The target is a peptidase inhibitor family I36 protein from Streptomyces luteireticuli.

Target sequence: MRVGFARLATCAGAVALLAGLSATSATATARVAPDSGDCRQGEFCLWDDADYQGRFGFFTSQVANLRQNGLNDNVSSVINKTDRSWCLYRDADFSGEYRVIRPGQWVPNLRNSTWGFNDMASSARPC

Starting nanobody, numbered sequentially along its chain: QVQLVESGGGPVEAGGSLRLSCAASGRISDRYTMAWFRQAPGKEREFLSVLWLRNGETSIADSVKGRFTMSRDPAKITVYLQMNGLKPEDTAVYYCAASSRRGFGVSTTESEYDDWGQGTQVTVSS

The two are predicted to dock like this:
């Protein structure tokens, strides 16, 4: 029998730590741009300005050449409201350097050091 | 409200060609996009092509690329689907659709289109 005081539960402390980490993560994902109401559930969305501003494009399937939408080499922000990862390619026809945008991920500015991809995208597809 | 009327469907032999038309009327403007979809018996509605009325640009689904071409009459709000090299699997009801949604994009989802024609039957015999 144990005194199962494992209070140790305590170890609650460890749990608390995990909780703390969770709080930090939630901040980044809680801020979907409000004006992105133009981007609908199930769509991969692109804007030519940061913070979901400017010329807007929306896609439910691959786009081999963003020039048709005036977005070629101009994309600055992205929201992925699909249930799949999308690859954002530098060159048309899914070629060249790329970045992966995960399901539910949003990128208010592709220029930042994490992405380094502002005004580079020419094609995109689920990947 | 926008009214869409498809025409030009009918029977055609495999390997043949057909041109479908969709005349739009009502409160349509150059801010609209127009699309072709089709529905084969027992299947879900399939996106084929979209055209942006403002600039006449088009996009076409990979499944029919090289065989189907979408175009418009710049003097009228009429769009066309030129279908070449037709196969029995192209047998379907073909629908014209329109959307006033802001932005440029390729939406293959039928719920993004607010206005629909009644459809025109295309039957490709072997």
């Amino acid at each position: 029998m144990r005194v199962g005081f494992a209070r140790l539960a305590t170890c609650a402390g460890a749990v608390a730590l995990l909780a703390g980490l969770s709080a930090t993560s939630a901040t980044a994902t809680a801020r979907v741009a409000p004006d992105s109401g133009d981007c609908r559930q199930g769509e991969f969305c692109l804007w030519d300005d940061a913070d979901y501003q400017g010329r807007f494009g929306f896609f439910t399937s691959q786009v081999a050449n963003l020039r048709q939408n005036g977005l070629n080499d101009n994309v600055s922000s992205v929201i992925n409201k699909t249930d799949r990862s999308w690859c954002l390619y530098r060159d048309a026809d899914f070629s060249g350097e790329y970045r992966v945008i995960r399901p539910g991920q949003w990128v208010p500015n592709l220029r930042n050091s994490t992405w380094g991809f502002n005004d580079m995208a020419s094609s995109a597809r689920p990947c | 409200q926008v009214q869409l009327v498809e025409s030009g469907g009918g029977p055609v032999e495999a390997g043949g060609s057909l041109r479908l038309s969709c005349a739009a009327s009502g409160r349509i403007s150059d801010r609209y996009t127009m699309a072709w979809f089709r529905q084969a018996p027992g299947k879900e509605r399939e996106f084929l092509s979209v055209l942006w009325l403002r600039n006449g640009e088009t996009s076409i689904a990979d499944s029919v690329k090289g065989r189907f071409t979408m175009s418009r009459d710049p003097a009228k709000i009429t769009v066309y689907l030129q279908m070449n090299g037709l196969k029995p699997e192209d047998t379907a009801v073909y629908y014209c659709a329109a959307s006033s949604r802001r932005g440029f994009g390729v939406s293959t989802t039928e719920s993004e289109y607010d206005d629909w024609g009644q459809g025109t039957q295309v039957t490709v015999s072997s």

All structures and binding effects described here are computed predictions, and none has been measured.

## Step 1: position 105

Q: The starting binder is the first incumbent, or best design so far, and has no reliable pose from which to read contacts. What does G to K at position 105, in its CDR3 loop, do?

A: Computed binding goes down, and G105 stays. The variant also lacks a reliable pose. Lysine adds bulk and charge while restricting the backbone, any of which might be unwelcome.

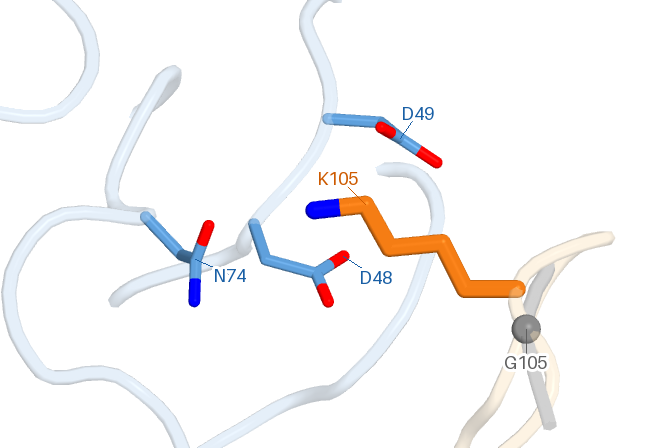
G to K at position 105 (old side chain gray, new orange) near target D48, D49 and N74 (blue), with the old binder overlaid on the new pose. Each close-up shows one of several predicted models, with close polar atoms joined by dashes; only those that persist from model to model count as bonds in the text.

## Step 2: positions 104, 108 and 111

Q: Three CDR3 residues with unknown contacts change together: F to W at position 104, T to P at 108 and S to D at 111. What follows?

A: The set is dropped because computed binding goes down. With the pose still uncertain, the larger ring, rigid proline and added negative charge cannot be judged separately.

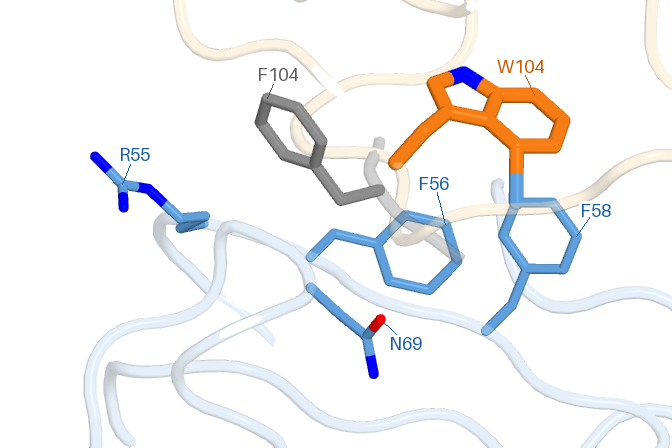
F to W at position 104, with target R55, F56, F58 and N69.

## Step 3: position 104

Q: How does F to L at position 104 fare alone, with the ring's partners still undefined?

A: Computed binding goes down, so F104 remains. No dependable pose appears, though the smaller leucine may offer less surface for packing.

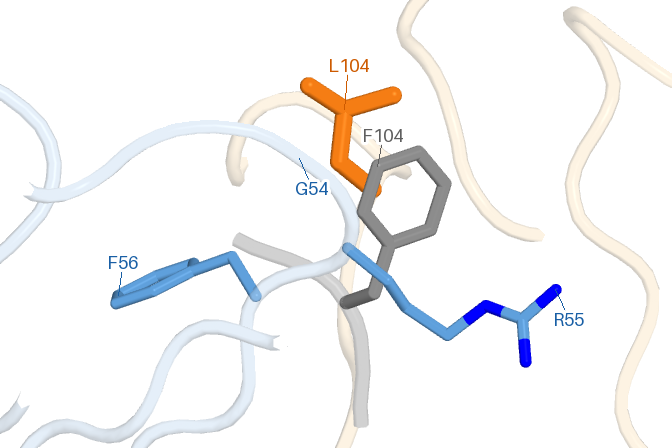
F to L at position 104 near target G54, R55 and F56, with the old binder overlaid on the new pose.

## Step 4: positions 58, 104 and 107

Q: T to W at position 58, in CDR2, joins F to P at 104 and S to K at 107, in CDR3. None has established contacts. What happens?

A: Together they send computed binding down, and the incumbent stands. The variant cannot be placed with confidence. Proline removes a backbone hydrogen-bond donor, which might matter, but its effect is not isolated.

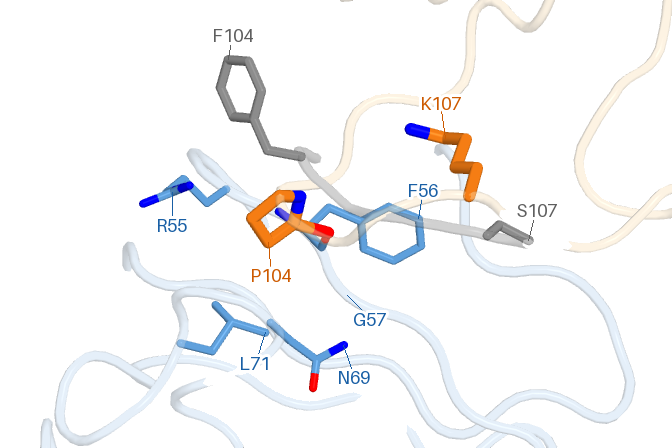
F to P at position 104 and S to K at 107 near target R55, F56, G57, N69 and L71, with the old binder overlaid on the new pose.

## Step 5: position 105

Q: Binder G105 has no assigned partner. What comes of G to R at position 105?

A: Computed binding goes down, and glycine is retained. The pose remains unresolved, but lysine and arginine together suggest that long, positive side chains fit poorly here.

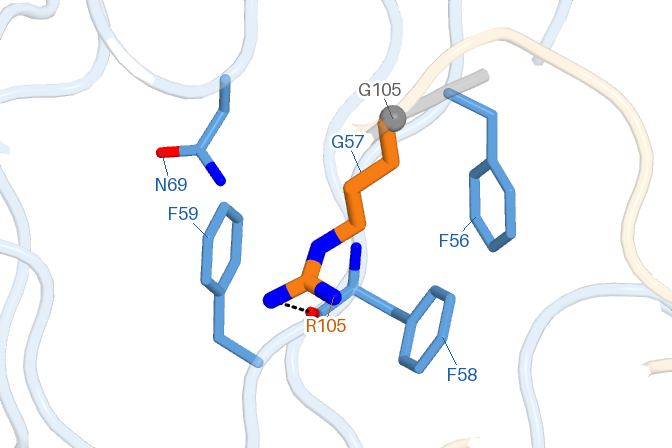
G to R at position 105 near target F56, G57, F58, F59 and N69, with the old binder overlaid on the new pose.

## Step 6: position 109

Q: What is the effect of T to S at position 109, a CDR3 site whose contacts are unknown?

A: Computed binding holds about level, and the incumbent keeps T109. The pose is no clearer. Serine preserves the hydroxyl, and the missing methyl group seems to matter little.

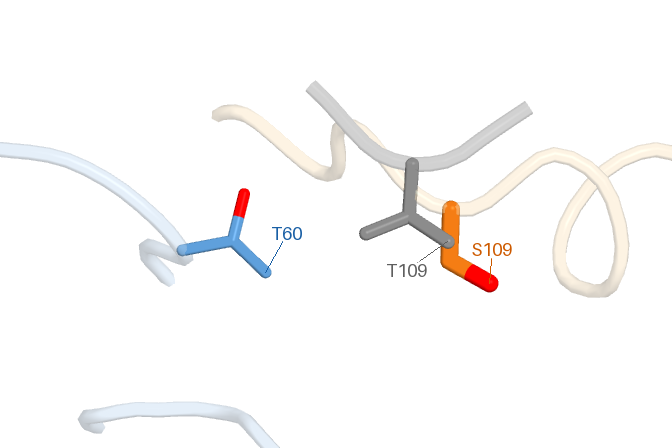
T to S at position 109, with target T60.

## Step 7: position 108

Q: The neighboring threonine also lacks defined contacts. What about T to S at position 108?

A: There is little change in computed binding, so T108 stays. Again no trustworthy pose emerges, and either small hydroxyl side chain appears tolerable in this background.

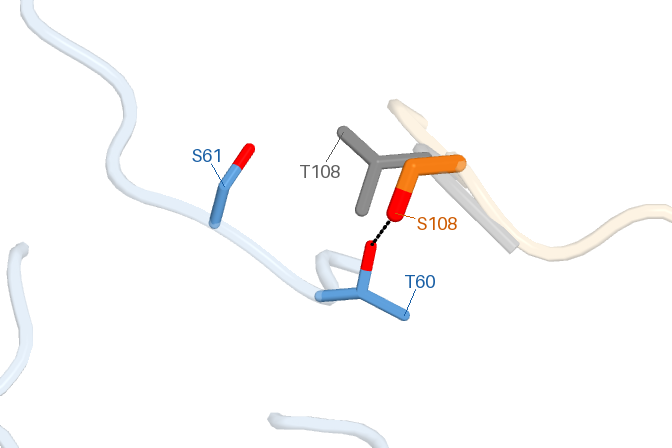
T to S at position 108, with target T60 and S61.

## Step 8: position 106

Q: V to R at position 106 exchanges a hydrophobic CDR3 residue, its partners undetermined, for a charged one. How does the design respond?

A: Its computed binding goes down, leaving V106 in place. There are no reliable contacts to explain this, although the site may prefer a compact, nonpolar side chain.

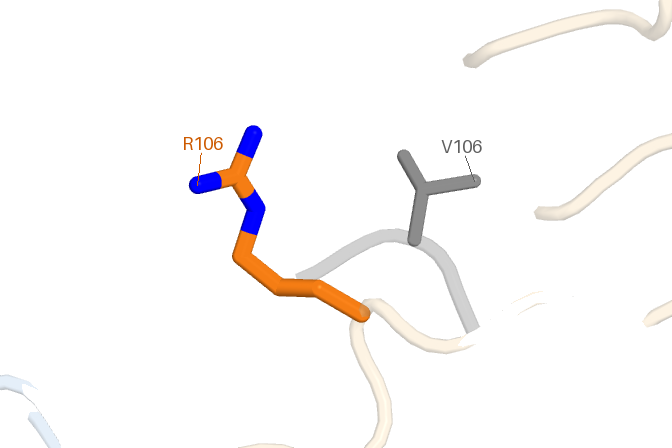
V to R at position 106, with the old binder overlaid on the new pose and no target residue near enough to draw.

## Step 9: position 107

Q: Binder S107, in CDR3, has no known contact. What does S to I at position 107 bring?

A: Computed binding goes up, and this variant becomes the incumbent. A credible pose appears, with I107 resting against target F58. Contact between the branched hydrocarbon and the aromatic ring plausibly helps settle the loop.

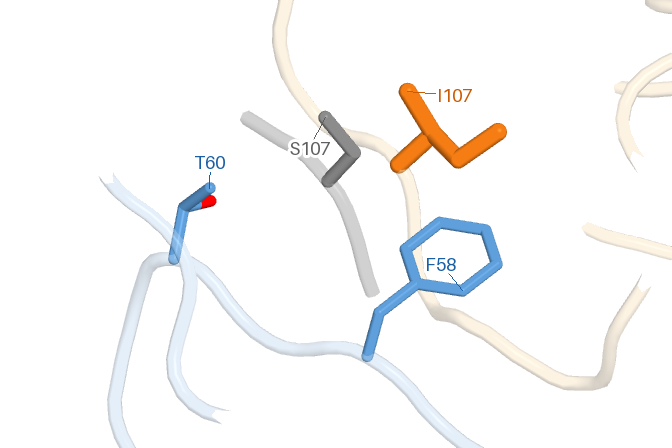
S to I at position 107, with target F58 and T60.

## Step 10: position 112

Q: In the incumbent, E112 of CDR3 forms a salt bridge with target R40. What follows from E to L at position 112?

A: Computed binding goes down sharply, and E112 is kept. The variant no longer has a dependable pose. Leucine cannot pair with arginine's positive charge, so the salt bridge is probably an important anchor.

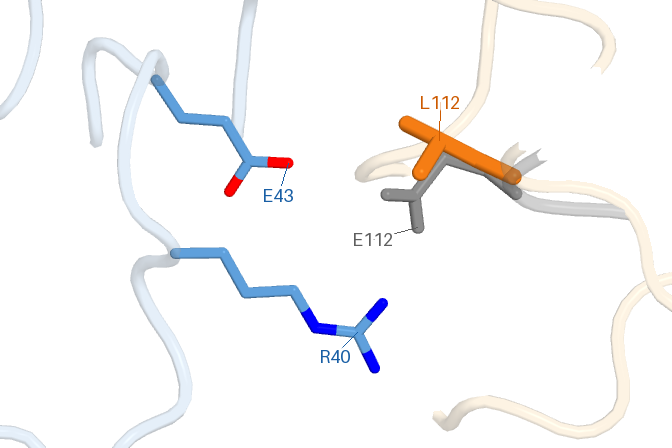
E to L at position 112 near target R40 and E43, with the variant overlaid on the earlier pose.

## Step 11: positions 57, 106 and 107

Q: This step combines E to N at position 57, V to I at 106 and I to S at 107. Beforehand, E57 in CDR2 grazes target R67 and Q68, V106 brushes target F58 and N69, and I107 lies against target F58. What is the result?

A: Computed binding goes up by a large margin, and all three replacements enter the incumbent. N57 packs against target Q68 and hydrogen-bonds to its backbone. I106 nestles against target F59 and V63, while its backbone hydrogen-bonds to those of target F58 and T60. The restored S107 only skims target F58 and T60.

Elsewhere, binder T58 and T108 gain backbone hydrogen bonds to target Q68 and T60, respectively, and framework D62 gains a hydrogen bond to target Q62. Isoleucine's extra carbon may seat CDR3 along the target strand, while asparagine's amide can donate a hydrogen bond that glutamate cannot. No single replacement can be given the credit.

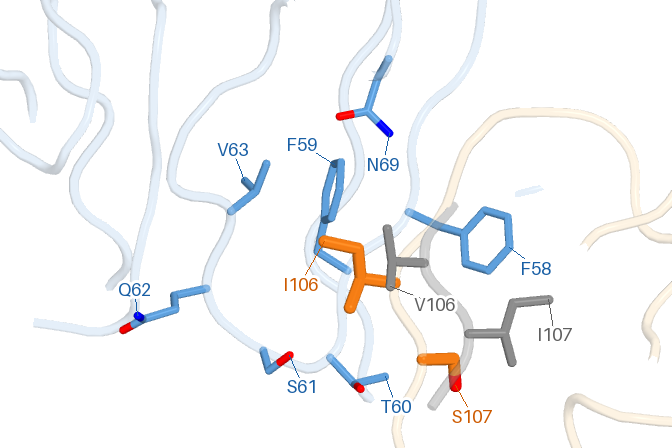
V to I at position 106 and I to S at 107, with target F58 through V63 and N69.

## Step 12: positions 57, 104 and 106

Q: Binder N57 and I106 make the contacts just described, while F104 leans on target R55 and N69 and pairs its backbone with target F56 and F58. What happens with N to H at position 57, F to T at 104 and I to F at 106?

A: Computed binding goes down steeply, and none is adopted. H57 still touches target Q68 but loses the hydrogen bond. T104 and F106 preserve the backbone pairing. T104 hydrogen-bonds to target N69 and packs against N69 and L71, but leaves R55, and F106 keeps target F59 but loses V63. Binder E112 shifts its packing from target F58 to R40. Backbone pairing apparently needs well-fitting side chains too, though the loss cannot be assigned to one replacement.

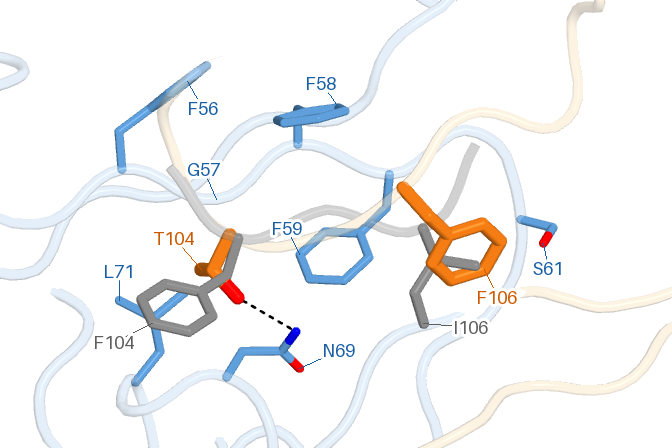
F to T at position 104 and I to F at 106, with target F56 through F59, S61, N69 and L71.

## Step 13: position 56

Q: Binder G56, in CDR2, makes no persistent contact with the target. What does G to N at position 56 do?

A: It sends computed binding up, and N56 joins the incumbent. Asparagine makes no lasting target contact either, so contacts do not explain the gain. It may favor a useful loop shape.

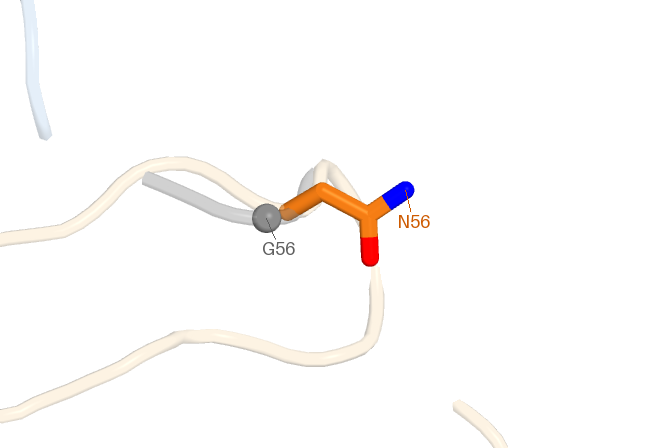
G to N at position 56, with no target residue near enough to draw.

## Step 14: positions 52, 105 and 108

Q: Binder W52, in CDR2, lies against target Q68 and N69, G105 just reaches target F58, and T108 hydrogen-bonds to target T60 through backbone and side chain. How do W to Y at position 52, G to F at 105 and T to V at 108 fare?

A: Computed binding goes far down, and the incumbent is unchanged. The pose becomes uncertain. Tyrosine offers a smaller ring system, phenylalanine may crowd the paired backbones, and valine lacks threonine's hydroxyl. Any of these could contribute.

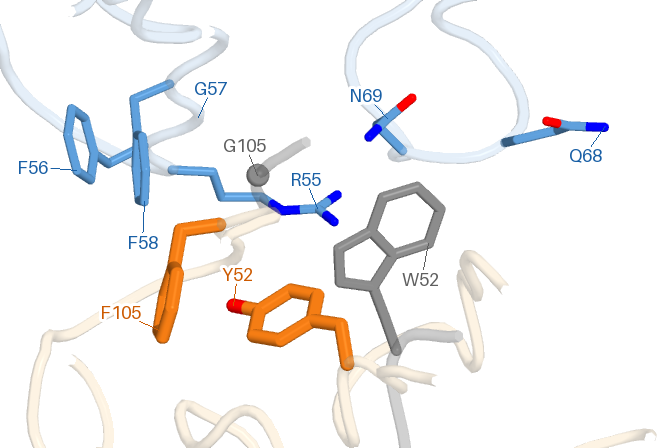
G to F at position 105 and W to Y at 52, with target R55 through F58, Q68 and N69.

## Step 15: position 101

Q: Binder R101, in CDR3, forms a salt bridge with target E43 and a hydrogen bond to the backbone of target D38. It also packs against target F58 and the like-charged R40. What comes of R to T at position 101?

A: The replacement drives computed binding down heavily, so R101 stays. No reliable pose survives. Short, neutral threonine cannot reproduce arginine's reach or charge, which probably outweighs any relief from repulsion by target R40.

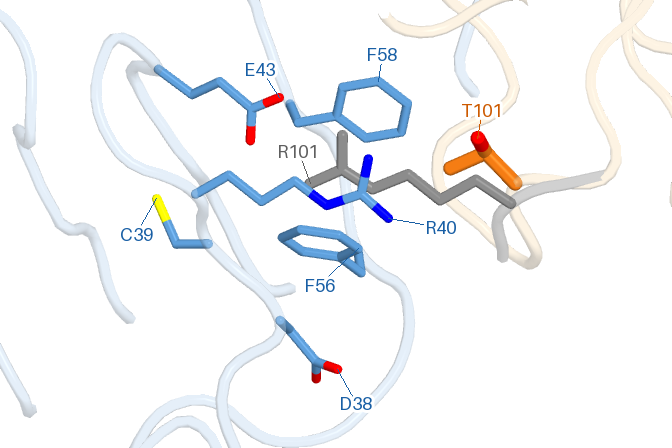
R to T at position 101 near target D38, C39, R40, E43, F56 and F58, with the variant overlaid on the earlier pose.

## What this target wants

The best design is the incumbent from step 13, with computed binding far above the start and a confidently predicted interface. It carries G to N at position 56, E to N at 57 and V to I at 106.

Final sequence: QVQLVESGGGPVEAGGSLRLSCAASGRISDRYTMAWFRQAPGKEREFLSVLWLRNNNTSIADSVKGRFTMSRDPAKITVYLQMNGLKPEDTAVYYCAASSRRGFGISTTESEYDDWGQGTQVTVSS

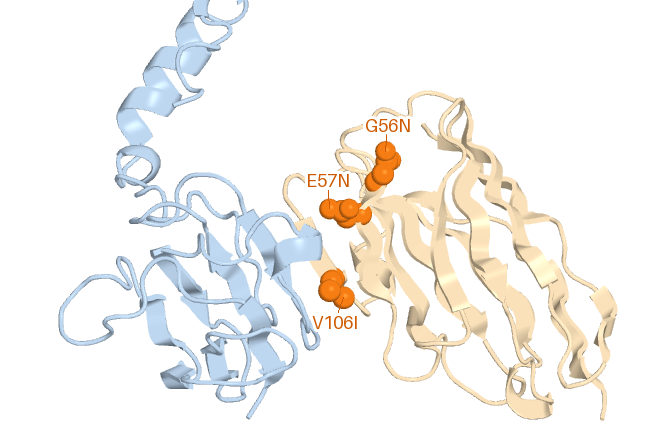
The final complex, with the target pale blue, the binder pale orange and side chains that differ from the start as orange spheres.

The predictions favor a CDR3 whose backbone pairs with target F56, F58 and T60. Along it, they prefer phenylalanine at 104 against target R55 and N69, glycine at 105, and a branched hydrophobic isoleucine at 106 against target F59 and V63. Serine suffices at 107 in this setting, and T108 offers a hydroxyl to target T60.

They also favor complementary charges: binder R101 with target E43, and binder E112 with target R40. Binder R102 pairs with target D38 and touches target F56, though no step tests it. In CDR2, the broad ring of W52 covers target Q68 and N69, neutral N57 rests against Q68, and N56 seems to help indirectly. Framework D62 adds a hydrogen bond to target Q62.

For predicted binding, avoid removing the charges at 101 or 112, placing long positive side chains at 105 or 106, or exchanging F104 for leucine. The other replacements at 104, and phenylalanine at 105 or 106, lose only in combinations, so the case against each is weaker.